Polyketide cyclase and an antibody Fv: notes on a series of designs

The residue that stands out at this site is a glutamate on a target helix, an exposed negative charge with two arginines on nearby strands. The target is a polyketide cyclase from Pseudomonadota, and the sequence used may be one domain of it. The binder is an antibody Fv, a heavy-chain and a light-chain variable domain. All structures and outcomes below were computed by a structural model, not measured; they are likely but unverified.

Target sequence: MKTVHVEARTLAPAAEIWRLWLDVENSPQWDTDVEWSRMNGPFSVGHRGEFKLKNGPRLSFVLDEVREQQSYANTVRFFPGFHVRFTHEIRRGSGKGIVVQHGAQFSGPLAPILGLVLRKKIHAALSLAMKNMVALAERRPQPAASQAA
Starting design, heavy chain and then light chain: VH: DVQLQESGPSLVKPSQTLSLTCSVTGDSNSYGRWSWIRKFPGNRLEYMGFVYGDGKTFYNPSLKSRISITRDTSKNQYYLDLNSVTTEDTATYYCANRGLSYWGQGTLVTVSA VL: DIVLTQSPATLSVTPGNSVSLSCRASQSVSLYLHWYQQKSHESPRLLIKYVYSLESGIPSRFSGSGSGTDFTLSINSVETEDFGMYFCQQSYNFPYTFGGGTKLEIK

The two are predicted to dock like this:
């Protein structure tokens, strides 16, 4: 299985990163390749969502991992034989703050070929989205009580 | 920036249809959720329903047989129709978007003979 | 429908003191709990999204906490502009619902 990952370090709280992920309908604020996105139910395992790429298709996804303020993953079926699992993780870095990781895992019979063809484009899209998301998280004001956590 | 304004009649007779328009100016999220909320006398808020930019709707079950929410994307307008009103439908009606981050000013609708 | 119960119904406070407003859900709503302020003759204003995320332009004296079924809105050092109604709202399951509100008034 081929994977693509991007990481960023930030002093933003894990809770603010989690909030940005949780707020699916506003993800185009930072994921600028997305025209719109939505959940068809709660943000929990087994529930589905939809999104539209600005210069691409309307796609559906299913959440297959949700760990509050730690990680989540959603699988997109682009067409039969090609699936991409998008991963989102928060972890402690070696210094102050957190490390945020976005990733893509290619699967299905066509994944070896299409993973190679799409890898650079997906890496670029993930990198831009990460930069924008972290910038948003770092601009948000911090409630006094939440800083103790 | 984004402004929402409700318009429509302030007085409706029982059994008639209440029809309201939400006009949006400025930056709009045409693909997001466009909601109608009402506030009854006594400060009780009710989330009536919403429409997505692609026309998919979700209605509060308490109103499902009477409510219709529609849109005209070319005019950047969203509509509420509530059929067969009674005096219990007297409320201030609001439109809202972006996860209820932006609200209209509200319009009081009185249902009275 | 998920019922949100707010307490107290009315809270009298002298400006400068701190207060906490409670919202209890009839079942878990995870982090899908939001807080609004409504002053007389105004529209509701979103204060806090997803339990603890302060909306842009909202003073830092406002904060939120809780999870699951029990949630709290805290106002540190209440100012005269803070008096009015406060509502919680869940977006976990449709129909989305509001609490009955807490009136914050001058003592």

Residues are numbered sequentially along each chain. The glutamate is target E25. In the starting design, heavy-chain R33 formed a salt bridge with it and heavy-chain Y52 a hydrogen bond. Heavy-chain D54 paired with target R38 and R58, on the strands. The light chain lay over the target's helices and the loop holding P42 and F43, with light-chain Y50 hydrogen-bonded to target D23.

1. The first design carried two replacements, heavy-chain Y52->T in CDR-H2 and light-chain Y32->W in CDR-L1. The old Y52 hydrogen-bonded to target E25 and lay against R38; the old Y32 rested on target L22 and F43. Given heavy-chain Y52->T and light-chain Y32->W, the variant was expected to fall far short of the starting design in binding the target. The model gave no reliable placement for either new side chain. Threonine is smaller than tyrosine and has no ring to cover E25 and R38, which may have contributed, but the two replacements were not separated.

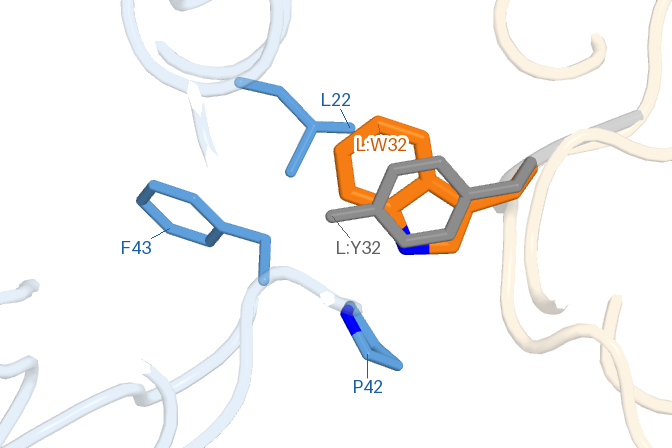
Light-chain Y32->W laid onto the earlier design's pose, with the old side chain gray, the new one orange, and target L22, P42 and F43 blue. Dashes in these pictures mark polar contacts in a single prediction; the discussion ignores those that don't recur across predictions.

2. Two heavy-chain replacements came next, Y31->R in CDR-H1 and D54->G in CDR-H2. Y31 had hydrogen-bonded to target E35 and touched W36, while D54 held salt bridges with target R38 and R58. With heavy-chain Y31->R and D54->G applied, binding to the target was presumably much reduced. Again the new contacts could not be modelled with confidence. Glycine has no charge to offer the two target arginines, a plausible cause, though the share of each replacement is unknown.

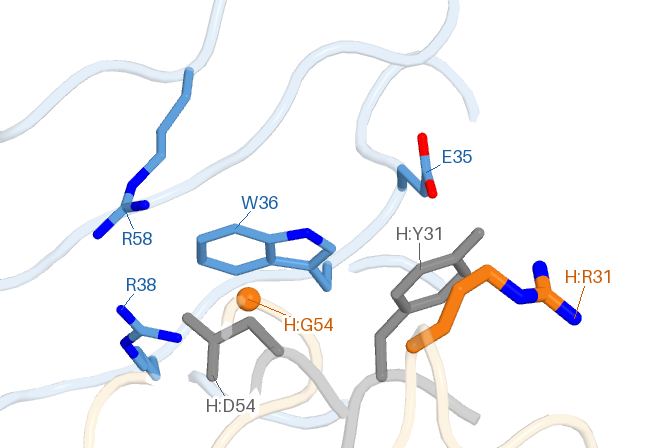
Heavy-chain Y31->R and D54->G, with target E35, W36, R38 and R58.

3. This design changed one residue of CDR-H3, heavy-chain G99->Q. The glycine had made no lasting contact with the target. Entry heavy-chain G99->Q — predicted effect: favorable for binding. The glutamine was modelled hydrogen-bonding to target D23 and N26, near E25. A polar side chain where there had been none probably explains the gain. The design with heavy-chain Q99 became the best design so far.

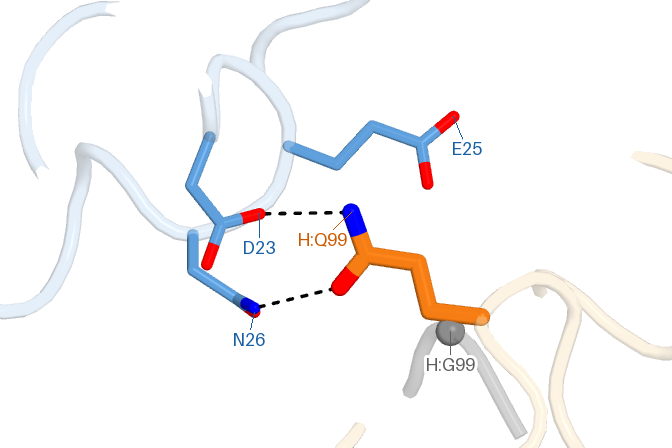
Heavy-chain G99->Q, with target D23, E25 and N26.

4. Heavy-chain Y31->E was then tried on the best design so far, where Y31 lay against target E35 and W36. With heavy-chain Y31->E, the predicted affinity of the binder for the target stayed about where it was. The glutamate made no steady contact with the target. Since the tyrosine's contacts disappeared at no clear cost, they were probably contributing little. The best design so far was kept.

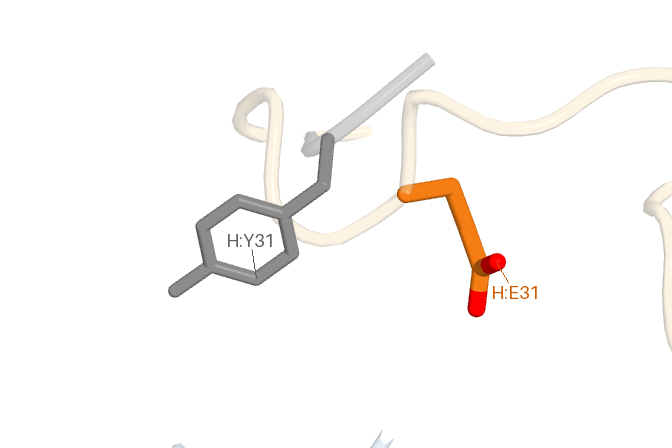
Heavy-chain Y31->E, with the old binder laid onto the new pose and no target residue close enough to be drawn.

5. The next replacement was light-chain L54->R, in CDR-L2. This leucine had touched target P143 in the starting design, but had no steady partner in the best design so far. Predicted affinity annotation (light-chain L54->R): no clear departure from the best design so far. The arginine found no steady partner either, so a near-neutral result is unsurprising at what looks like the edge of the interface. The design was not carried forward.

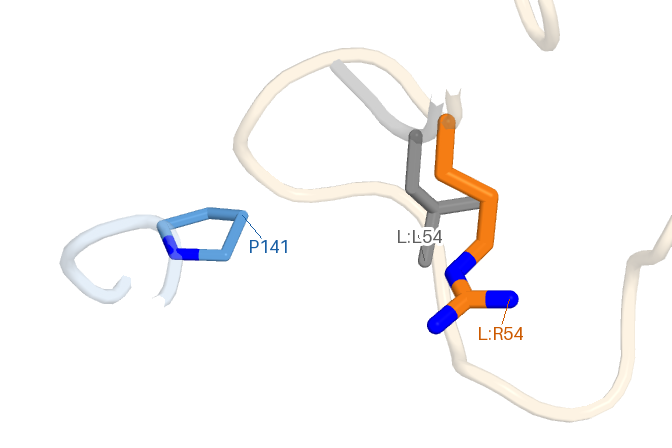
Light-chain L54->R, with target P141.

6. The same position was tested with light-chain L54->I, again replacing a leucine without a steady target contact. Given light-chain L54->I, the variant was expected roughly to equal the best design so far in binding the target. The isoleucine made no steady contact, and nearby light-chain L31 lost its contact with target Q69. Leucine and isoleucine are similar in size and greasiness, which fits the small effect. The best design so far stayed in place.

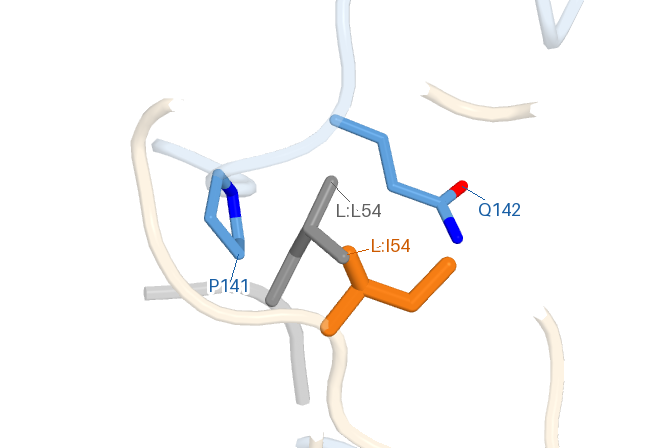
Light-chain L54->I, with target P141 and Q142.

7. Heavy-chain Y52->R returned to CDR-H2, this time as a single replacement. The tyrosine hydrogen-bonded to target E25 and lay against R38. With heavy-chain Y52->R applied, binding to the target was presumably much reduced. No dependable pose was obtained for the arginine. It could in principle have attracted E25, but it has no aromatic ring and would bring positive charge close to R38, a likely reason for the loss. The design was dropped.

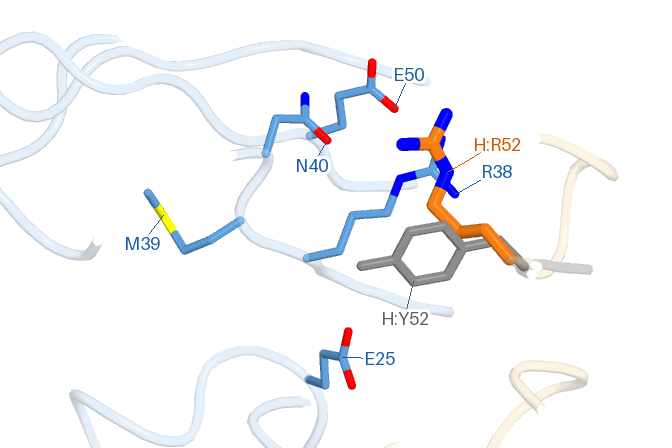
Heavy-chain Y52->R laid onto the earlier design's pose, with target E25, R38, M39, N40 and E50.

8. Heavy-chain Q99->S tested the CDR-H3 glutamine, which was hydrogen-bonding to target D23 and N26. Entry heavy-chain Q99->S — predicted effect: unfavorable for binding. The serine only grazed N26, and the contact with D23 was gone. Serine is polar too, but shorter, so reach probably matters here as well as polarity. Q99 was retained.

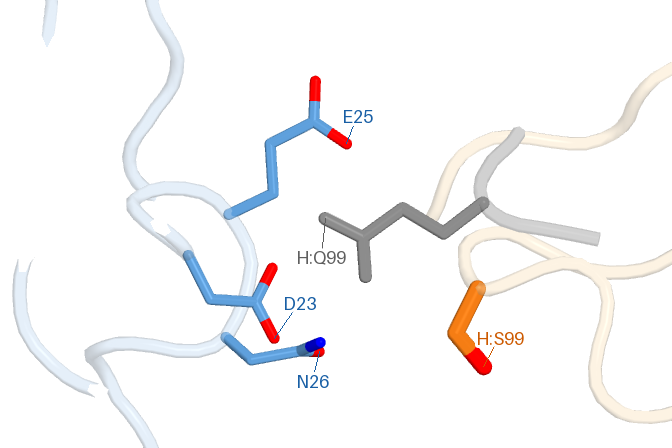
Heavy-chain Q99->S, with target D23, E25 and N26.

9. Heavy-chain R33->Y replaced the CDR-H1 arginine that formed a salt bridge with target E25. With heavy-chain R33->Y, the predicted affinity of the binder for the target fell a long way. The tyrosine could not be placed with confidence. It carries no positive charge to balance E25, which is the simplest explanation. The best design so far kept its arginine.

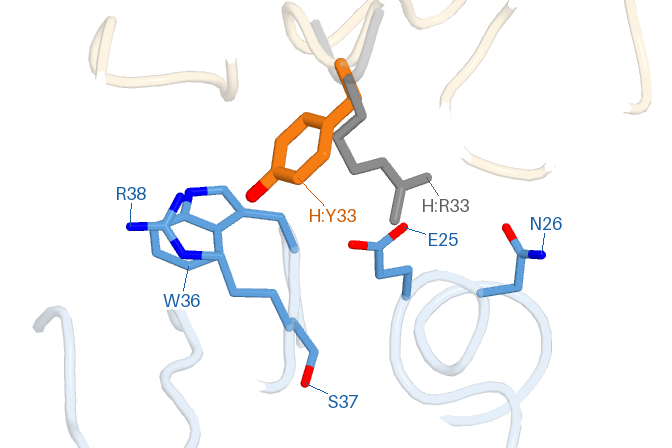
Heavy-chain R33->Y laid onto the earlier design's pose, with target E25, N26, W36, S37 and R38.

10. Two neighboring CDR-L3 residues changed together, light-chain N93->D and light-chain F94->R. N93 lay against target P42, and F94 had no steady partner. Predicted affinity annotation (light-chain N93->D with F94->R): large improvement over the best design so far. D93 still rested on P42, while R94 hydrogen-bonded to the backbone of target M39. Elsewhere, heavy-chain R98 gained a salt bridge with target D23 and a contact with N26, although light-chain K49 now sat near the like charge of target R140. The new polar and charged contacts plausibly outweighed that, but the pair was never split, so neither replacement can be credited alone. This became the best design so far.

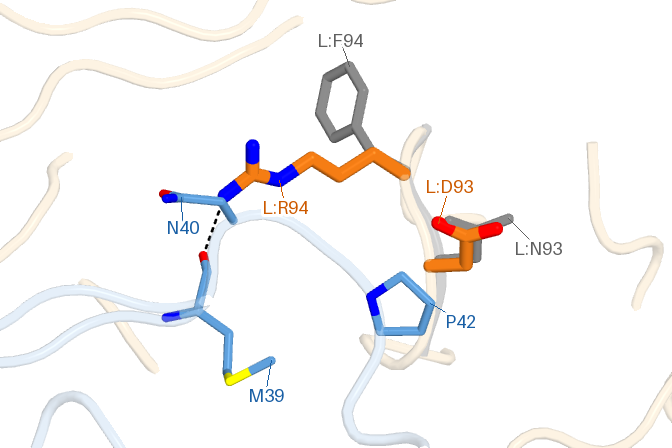
Light-chain N93->D and F94->R, with target M39, N40 and P42.

11. On that background came light-chain S30->D in CDR-L1 and light-chain Y52->F in CDR-L2. S30 just brushed target L22 and E68, and Y52 lay against target A15. Given light-chain S30->D and Y52->F, the variant was expected to fall far short of the best design so far in binding the target. Neither new side chain had a trustworthy position. An aspartate near E68 would set two negative charges close together, a possible cause that this pair cannot confirm.

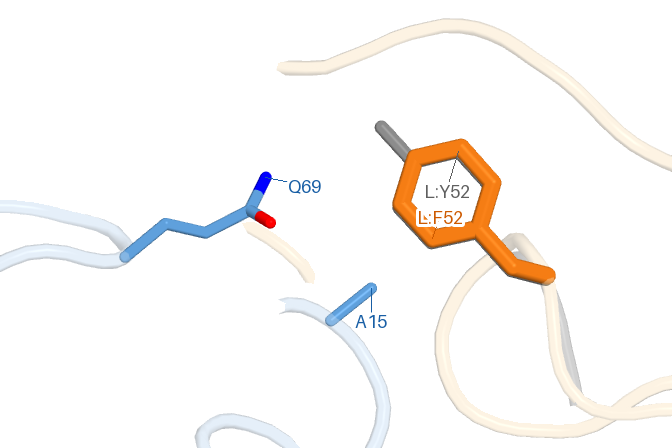
Light-chain Y52->F laid onto the earlier design's pose, with target A15 and Q69.

12. The heavy-chain replacements D54->Y and R98->Y removed two charged residues at once. D54 held salt bridges with target R38 and R58; R98 formed one with target D23 and also touched E25 and N26. With heavy-chain D54->Y and R98->Y applied, binding to the target was presumably much reduced. The modelled pose was too uncertain to show new contacts. Tyrosine can supply neither missing charge, which probably accounts for the loss, in proportions that remain unknown.

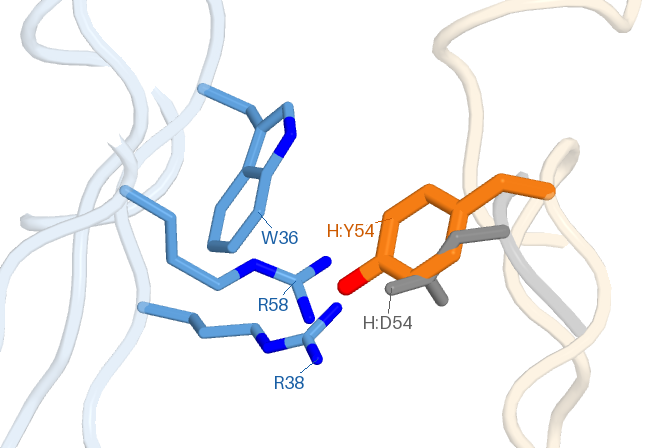
Heavy-chain D54->Y laid onto the earlier design's pose, with target W36, R38 and R58.

13. Heavy-chain Y31->H was combined with light-chain Y52->F. In the best design so far, Y31 made only marginal contact with target E35, while Y52 lay against A15. Entry heavy-chain Y31->H with light-chain Y52->F — predicted effect: roughly neutral for binding. H31 rested on target E35 and W36, and F52 kept the contact with A15. Phenylalanine retains the ring and loses only the hydroxyl, so that hydroxyl seems dispensable. This makes light-chain S30->D the likelier culprit in design 11, unless H31 hid a cost here. The best design so far did not change.

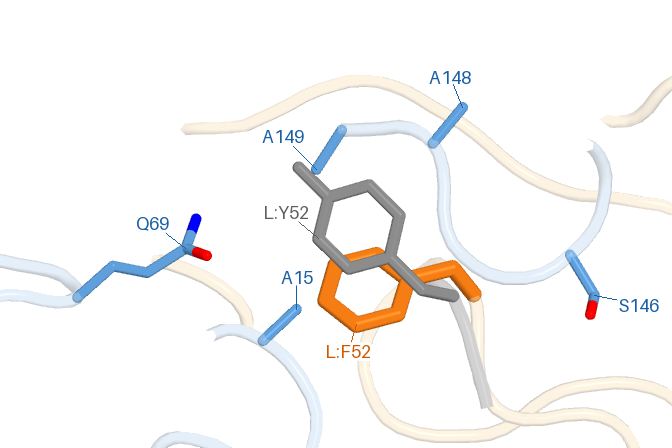
Light-chain Y52->F, with target A15, Q69, S146, A148 and A149.

14. Light-chain Y92->I replaced a CDR-L3 tyrosine that lay against target P42. With light-chain Y92->I, the predicted affinity of the binder for the target fell sharply. The isoleucine hardly reached P42. Light-chain K49 gained a salt bridge with target D23 and light-chain S53 a contact with R19, but heavy-chain R98 lost its salt bridge with D23, heavy-chain K56 its hydrogen bond to N40, and heavy-chain Y52 its contact with E25. Loss of the broad aromatic ring over the proline is the likely start of this. Y92 was kept.

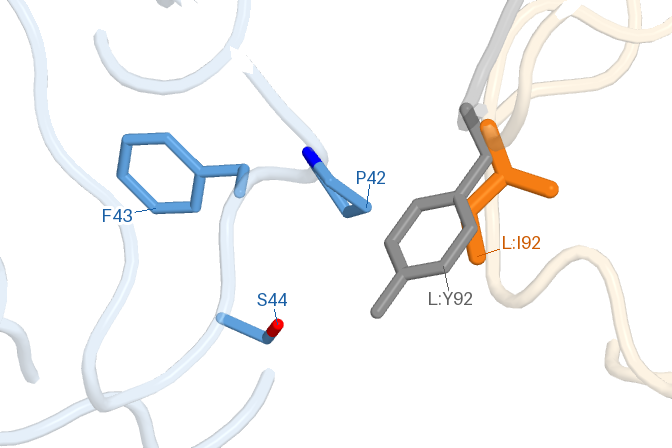
Light-chain Y92->I, with target P42, F43 and S44.

15. Heavy-chain R98->E was paired with light-chain R94->Y. R98 formed a salt bridge with target D23 and touched E25 and N26; R94 hydrogen-bonded to the backbone of M39. Predicted affinity annotation (heavy-chain R98->E with light-chain R94->Y): large decline from the best design so far. The binder shifted on the target, neither new side chain found a steady partner, and heavy-chain Q99 lost its hydrogen bond to D23. A glutamate facing D23 and E25 would meet like charge, a probable contributor, though the two replacements were not separated.

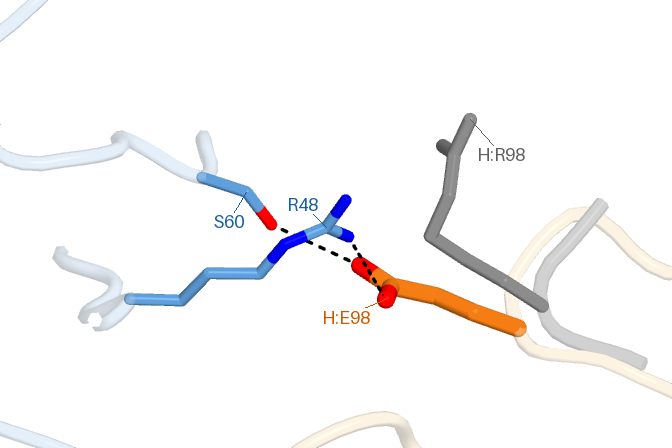
Heavy-chain R98->E, with the old binder laid onto the new pose and target R48 and S60.

The overall best was the design from paragraph 10, carrying heavy-chain Q99 with light-chain D93 and R94. It was predicted to bind far better than the starting design, with a confidently modelled interface.

Final design, heavy chain and then light chain: VH: DVQLQESGPSLVKPSQTLSLTCSVTGDSNSYGRWSWIRKFPGNRLEYMGFVYGDGKTFYNPSLKSRISITRDTSKNQYYLDLNSVTTEDTATYYCANRQLSYWGQGTLVTVSA VL: DIVLTQSPATLSVTPGNSVSLSCRASQSVSLYLHWYQQKSHESPRLLIKYVYSLESGIPSRFSGSGSGTDFTLSINSVETEDFGMYFCQQSYDRPYTFGGGTKLEIK

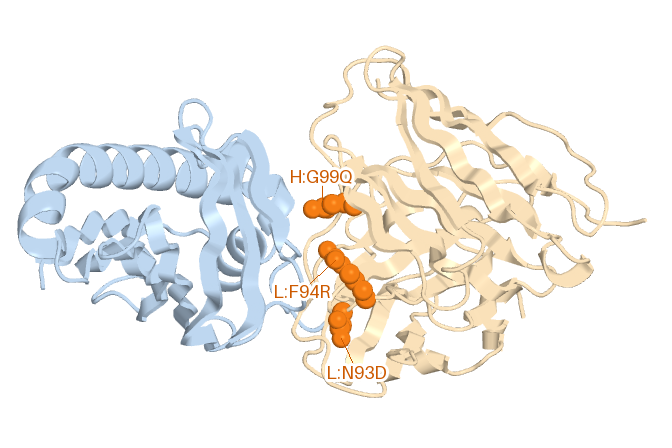
The whole final complex, with the target pale blue, the binder pale orange, and the side chains that differ from the start as orange spheres.

What this target wants, according to the predictions, is charge matched to charge at its center and aromatic cover at its edge. Heavy-chain 33 favors arginine against target E25, and heavy-chain 52 favors tyrosine between E25 and R38; arginine failed there alone, and threonine failed in a pair. Heavy-chain 99 favors a polar side chain as long as glutamine, since glycine and serine both ranked lower. Light-chain 92 favors an aromatic ring over P42.

Other lessons keep some doubt because the replacements came in pairs. Heavy-chain D54, facing R38 and R58, and heavy-chain R98, facing D23, both look worth keeping. Light-chain D93 and R94 helped together. At light-chain 30, a negative charge near E68 is best avoided. Light-chain Y32 is best left alone, as its one replacement was never tested by itself.

Heavy-chain 31, light-chain 52 and light-chain 54 appear more forgiving, though arginine at heavy-chain 31 appeared only in a failed pair. The predictions favor leaving the charged center intact and avoiding like charges against E25, D23 or the target's arginines.